# Editing a minibinder against an Actinomadura Asp23/Gls24 protein

The target was an Asp23/Gls24 family envelope stress response protein from Actinomadura. Its binding site combined a hydrophobic helical surface with neighbouring strand and loop residues and several arginines.

Target sequence: MTARLTSDHGTTEIDDRVIVAIACRAAAETPGIGGVHGRFPGHRRGEGRPRGWTAAEGDLVSPRVRISVDYPASVREVTRRARTRIRDQVRALTGLRVGPVDIEVAALAQGRRSS

Starting binder, 69 residues in three helices: MSALELLAMIFKLALDPSGISKKELKKLLKKAEKEAEKEEEKDKELKEAFKAAMKLLKKRYKKYEKENS

Modelled complex:
Amino acid sequence: MTARLTSDHGTTEIDDRVIVAIACRAAAETPGIGGVHGRFPGHRRGEGRPRGWTAAEGDLVSPRVRISVDYPASVREVTRRARTRIRDQVRALTGLRVGPVDIEVAALAQGRRSS
Amino acid sequence: MSALELLAMIFKLALDPSGISKKELKKLLKKAEKEAEKEEEKDKELKEAFKAAMKLLKKRYKKYEKENS
Repeated sequence: MTARLTSDHGTTEIDDRVIVAIACRAAAETPGIGGVHGRFPGHRRGEGRPRGWTAAEGDLVSPRVRISVDYPASVREVTRRARTRIRDQVRALTGLRVGPVDIEVAALAQGRRSS
Repeated sequence: MSALELLAMIFKLALDPSGISKKELKKLLKKAEKEAEKEEEKDKELKEAFKAAMKLLKKRYKKYEKENS
């Protein structure tokens, strides 16, 4: 499904990739995030998850991102900040309504991220 | 200017292009294309997001020009 803005100007479809890119980068910029991570060993579909995804219905989107949290940061605090940042950035940048933001936490990083 | 700030500017202008000249539009699109290429190997979702946003902006600006010519 594709997000859609409907107004007096008509209907404009917003590619899910725009929403996912904003969500992932917003998460990556959140203090305490070690990284935003997708694909895992095996490069096979179904085994790896993309680093971000979103559900969309009408003008409502529900982003999902997969992160790691830098030790010793609090997973609870970091994920709370990430959700807030993602919601704010998606709303501000696209004008879409943002529903639940789902944070999937990978293993804790040791203060270094892969490039 | 960060990649997200640039993407946001492009998207906002695609929704309402009334504040930008054609010359400024071309400059912005060139900058966006450069940023998208920079992200190709690291973040293909962001690259595709730039491409989608640029396509939308071009389309909406064309409509805007017709309506205000």

All structures and binding effects here were computed, and none was measured.

## Design 1: L4M and D43N

Binder Leu4, in helix 1, rested against target Ile22 and Arg25, while the binder's loop residue Asp43 formed salt bridges with target Arg25 and Arg51. Introduced together, L4M and D43N lowered the predicted affinity. No reliable pose emerged. Neutralizing the aspartate may have cost its salt bridges, though either edit could have been responsible.

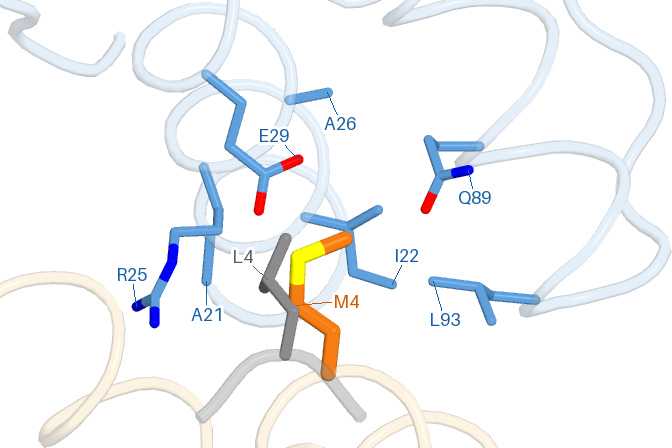
L4M near target Ile22 and Arg25, with the old side chain gray, the new one orange and target residues blue. Dashes in these pictures mark polar contacts in a single prediction; the description keeps to bonds found in a majority of the models.

## Design 2: L46Y and A49Y

In binder helix 3, Leu46 touched target Ala21, and Ala49 touched target Val18. The L46Y/A49Y form was predicted to grip the target less tightly. Its placement was uncertain, but two tyrosines may have been too bulky to let the helices meet.

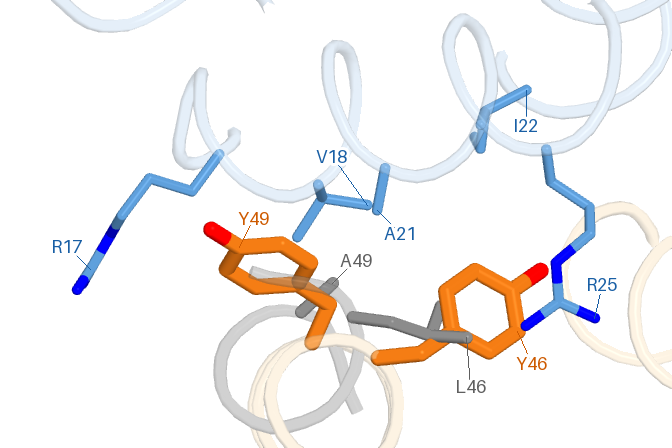
L46Y and A49Y near target Val18, Ala21 and Arg25.

## Design 3: L4V and L7F

Binder Leu4 contacted target Ile22 and Arg25, while Leu7, a turn along helix 1, only grazed that isoleucine. With L4V and L7F made, the binder was expected to bind worse. There was no dependable complex to inspect. Valine's shorter reach and phenylalanine's bulk were both possible causes.

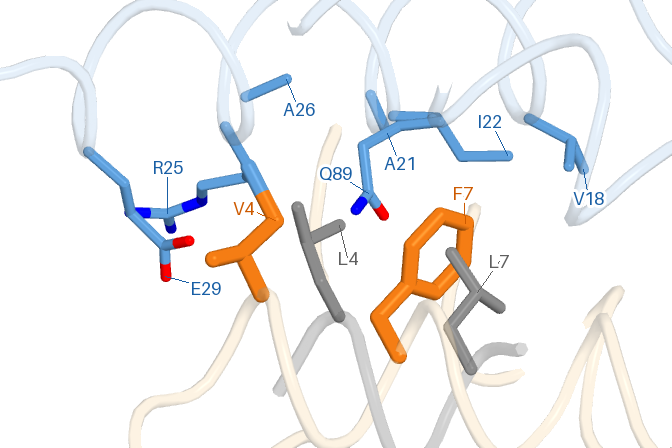
L4V and L7F near target Ile22 and Arg25.

## Design 4: L4E and F11R

These edits put charges at binder Leu4, beside target Ile22 and Arg25, and binder Phe11, which leaned on target Ile14. Swapping in L4E and F11R left a weaker predicted binder, so the starting design remained the running best. The variant could not be placed reliably, perhaps because burying charges against hydrophobic residues strips away their water with little compensation.

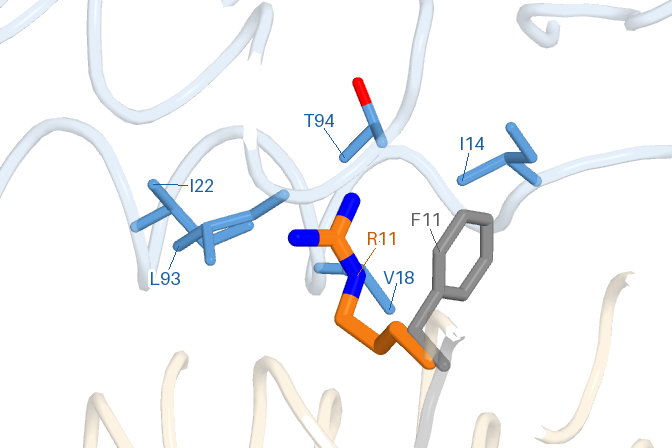
F11R laid onto the earlier design's pose, near target Ile14, Val18 and Leu93.

## Design 5: L15I

Binder Leu15, at the end of helix 1, lay against target Leu5. Introducing L15I left the predicted affinity about the same, and the edit was not kept. The isoleucine touched target Leu5 and Thr12, with a backbone hydrogen bond to target Ser7. Either isomer seemed to suit this spot.

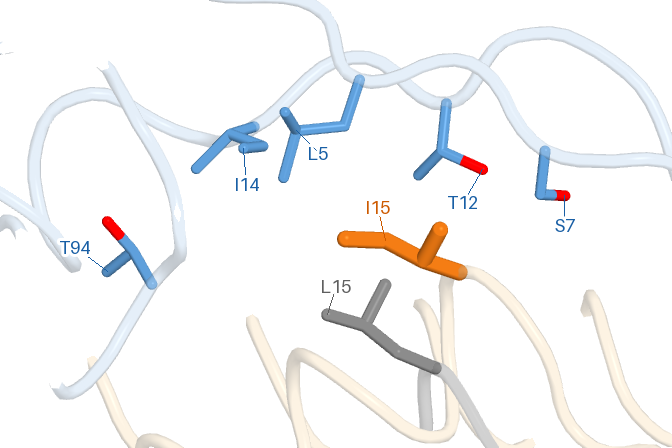
L15I near target Leu5, Ser7 and Thr12.

## Design 6: R60K

Binder Arg60, in helix 3, hydrogen-bonded to Thr12 on a target strand. The R60K form was predicted to grip more tightly and became the running best. Lysine kept the hydrogen bond and also nestled against the threonine, possibly because its slimmer tip allowed a closer fit.

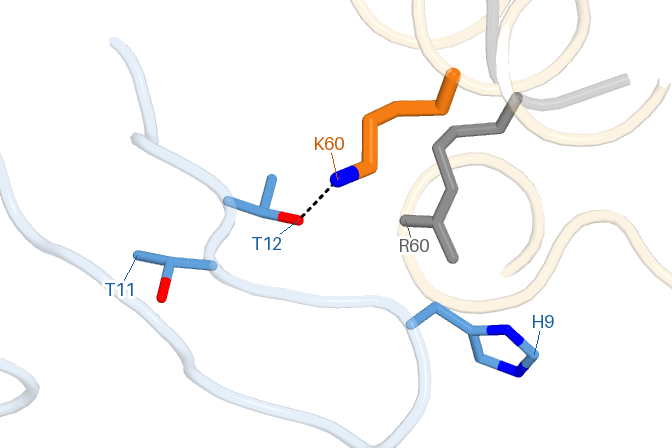
R60K near target His9, Thr11 and Thr12.

## Design 7: F11L and L46M

In the running best, binder Phe11 touched target Leu5, Ile14 and Thr94, and binder Leu46 touched target Ala21. With F11L and L46M made, the binder was predicted to bind far better, and both edits were carried forward.

Binder Leu11 now met target Val18, while binder Met46 reached target Arg25 as well as Ala21. The smaller leucine may have seated helix 1 better, and flexible methionine could follow the arginine's hydrocarbon stem. Neither edit was tried alone, so the gain belonged to the pair.

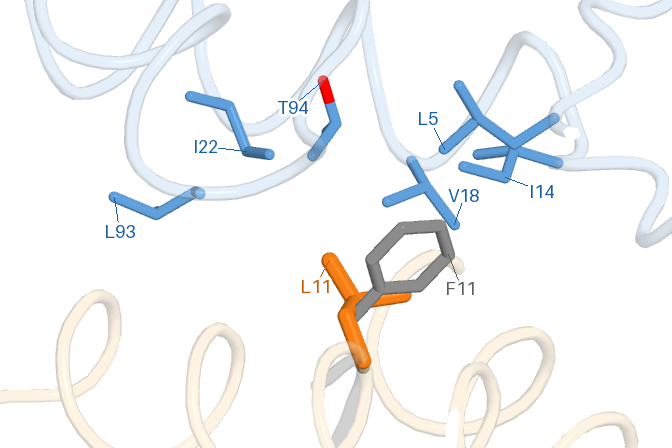
F11L among target Leu5, Ile14, Val18 and Thr94.

## Design 8: A3T and A49F

Binder Ala3, early in helix 1, brushed target Arg25, and binder Ala49 sat against target Val18. Swapping in A3T and A49F produced a much weaker predicted binder. No trustworthy pose was found. As with the earlier tyrosine, a ring at position 49 may have pushed the helices apart.

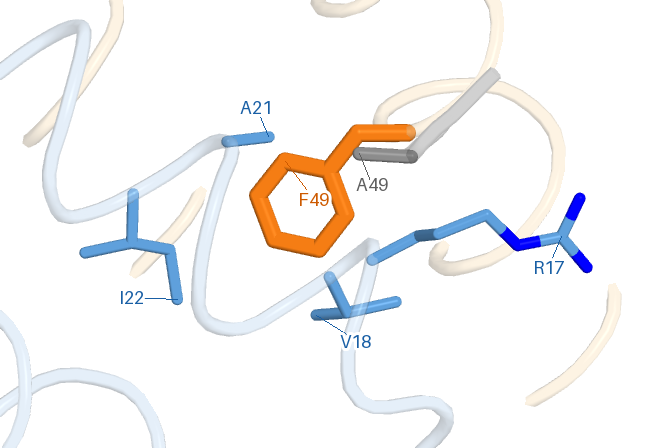
A49F near target Arg17, Val18 and Ala21.

## Design 9: A14H and A53I

Binder Ala14, in helix 1, and Ala53, in helix 3, scarcely reached target Thr12 and Val18, respectively. Introduced together, A14H and A53I sharply reduced the computed affinity.

Both larger side chains made fuller contact with those partners. Binder Leu11 also gained target Thr94, but binder Leu56 lost target Thr12. The added bulk may have shifted an interface that already fitted well.

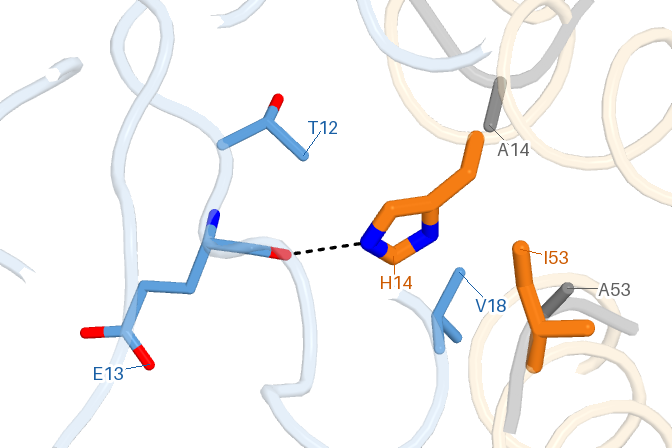
A14H and A53I near target Thr12, Glu13 and Val18.

## Design 10: L11Y and A49V

Binder Leu11 and Ala49 both rested on target Val18. The L11Y/A49V form was predicted to hold the target far less tightly.

The tyrosine touched target Ile14 and Val18, and the valine touched target Arg17, Val18 and Ala21. Binder Lys60 gained a hydrogen bond to the backbone of target Thr11, but binder Leu15 and Ala52 lost target Thr12 and Asp15, respectively. Crowding around target Val18 may have disturbed the neighbouring packing.

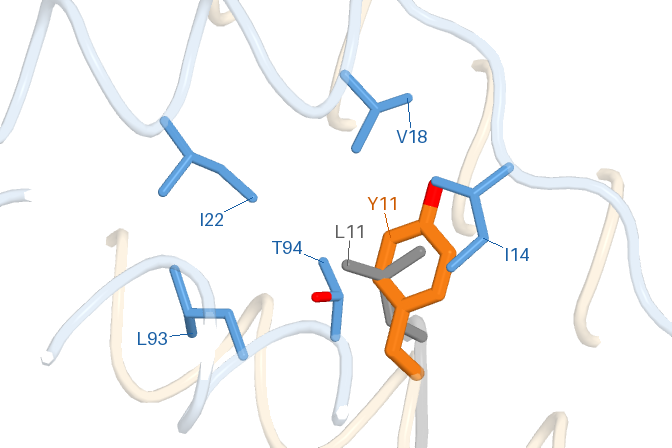
L11Y near target Ile14 and Val18.

## Design 11: L15I and A52L

Binder Leu15 contacted target Leu5 and Thr12, with a backbone hydrogen bond to target Ser7. Binder Ala52, in helix 3, touched target Asp15. With L15I and A52L made, the design was expected to bind better and became the running best.

The isoleucine kept both packing partners but lacked the hydrogen bond, while binder Leu52 spanned target Asp15, Arg17 and Val18. Since L15I alone had been neutral in an earlier background, A52L's wider coverage was the likelier source of the gain.

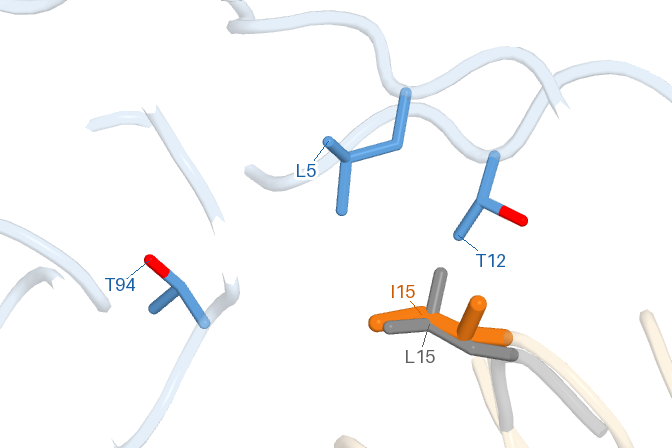
L15I near target Leu5, Thr12 and Thr94.

## Design 12: I15W and A53I

Binder Ile15 lay against target Leu5 and Thr12, while binder Ala53 had no consistent partner. Swapping in I15W and A53I made the modelled binding much weaker.

Tryptophan kept the same partners, the new isoleucine found no lasting one, and binder Glu45 gained target Ala21. These contacts did not explain the drop, although A53I had now appeared in two large losses.

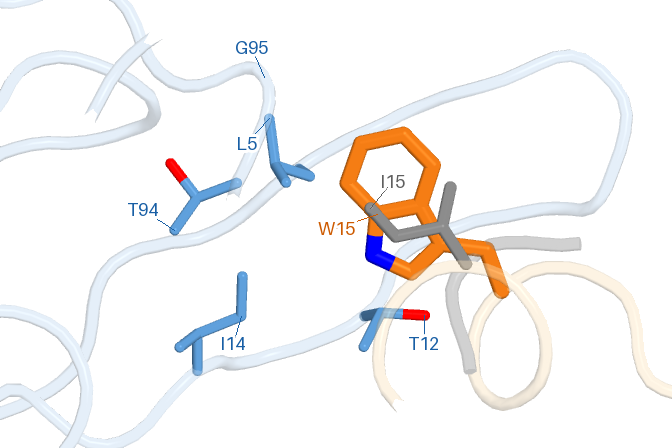
I15W near target Leu5, Thr12 and Ile14.

## Design 13: M46W

Binder Met46 lay along target Ala21 and Arg25. Introduced alone, M46W severely compromised the predicted affinity. Tryptophan touched the same residues, so the likely problem was shape: a broad, rigid ring may not fit where a flexible chain did.

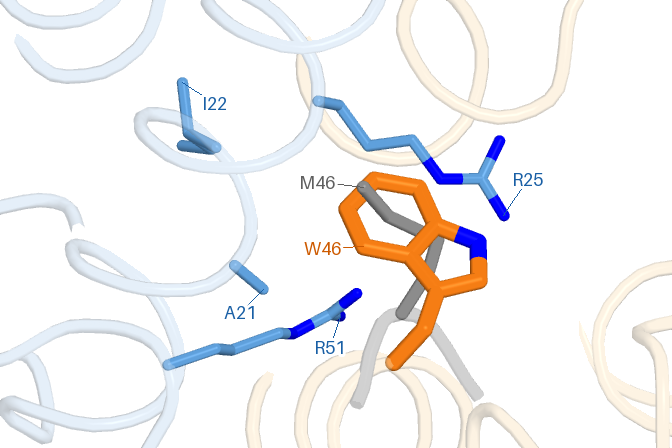
M46W near target Ala21, Arg25 and Arg51.

## Design 14: D16N

Binder Asp16, in the loop after helix 1, touched target His9. The D16N form was predicted to grip about as tightly and was not kept. Asparagine retained the contact and added a hydrogen bond to the histidine, which may simply have replaced one with water.

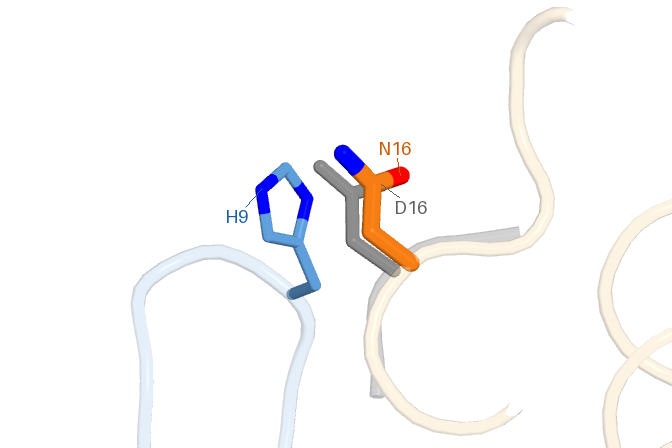
D16N beside target His9.

## Design 15: E39Y and D43E

Binder Glu39, in helix 2, formed a salt bridge with target Arg25, and binder Asp43 paired with both target Arg25 and Arg51. With E39Y and D43E made, the binder was predicted to bind far worse.

Tyrosine offered target Arg25 a hydrogen bond in place of the salt bridge, and the longer glutamate kept that arginine but lost target Arg51. The thinner charge network probably explained the loss.

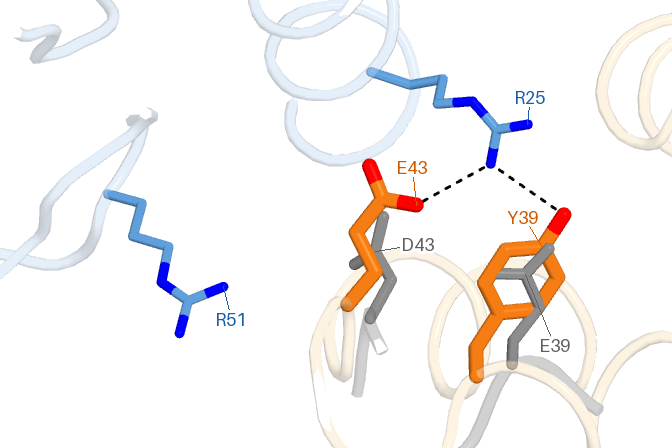
E39Y and D43E near target Arg25 and Arg51.

## Design 16: K66E

Binder Lys66, late in helix 3, made no persistent contact with the target. Swapping in K66E left predicted binding much like that of the running best, and the edit was dropped. Glutamate found no steady partner either, which likely explained why reversing the charge mattered so little.

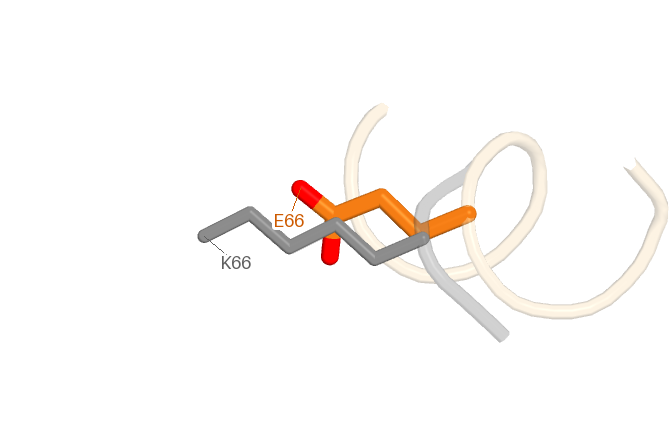
K66E, with no target residue close enough to draw.

## The resulting binder

The best design overall carried F11L, L15I, L46M, A52L and R60K. It had a confidently modelled interface and was predicted to bind far better than the start.

Final sequence: MSALELLAMILKLAIDPSGISKKELKKLLKKAEKEAEKEEEKDKEMKEAFKLAMKLLKKKYKKYEKENS

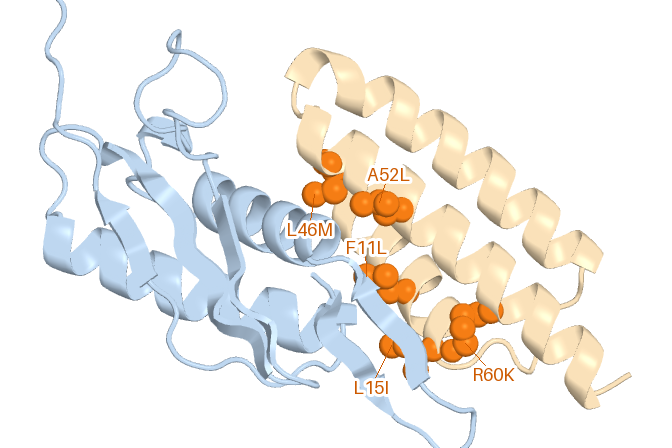
The final complex, with the target pale blue, the binder pale orange and side chains that differ from the start as orange spheres.

## What this target wants from a binder

The predictions favored an aliphatic face built from binder helices 1 and 3. Binder Leu4, Leu7 and Ala8 together covered target Ile22 and Leu93, while binder Leu11, Ala49 and Leu52 gathered around target Val18. Flexible Met46 on the binder suited target Ala21 and Arg25, and either leucine or isoleucine at binder position 15 served against target Leu5. At target Thr12, binder Leu56 supplied packing, and lysine beat arginine as the hydrogen-bonding residue at position 60.

Around that face, the favored design met the target's arginines with acids: binder Glu39 and Asp43 for Arg25, binder Asp43 and Glu45 for Arg51, and binder Glu48 for Arg17.

The clearest thing to avoid was tryptophan at binder position 46. Paired edits also argued, less directly, against enlarging binder Ala49 or Ala53, replacing Leu4, putting large rings at positions 11 or 15, charging the hydrophobic face, or disturbing Glu39 and Asp43. Extra contacts alone did not guarantee better predicted binding.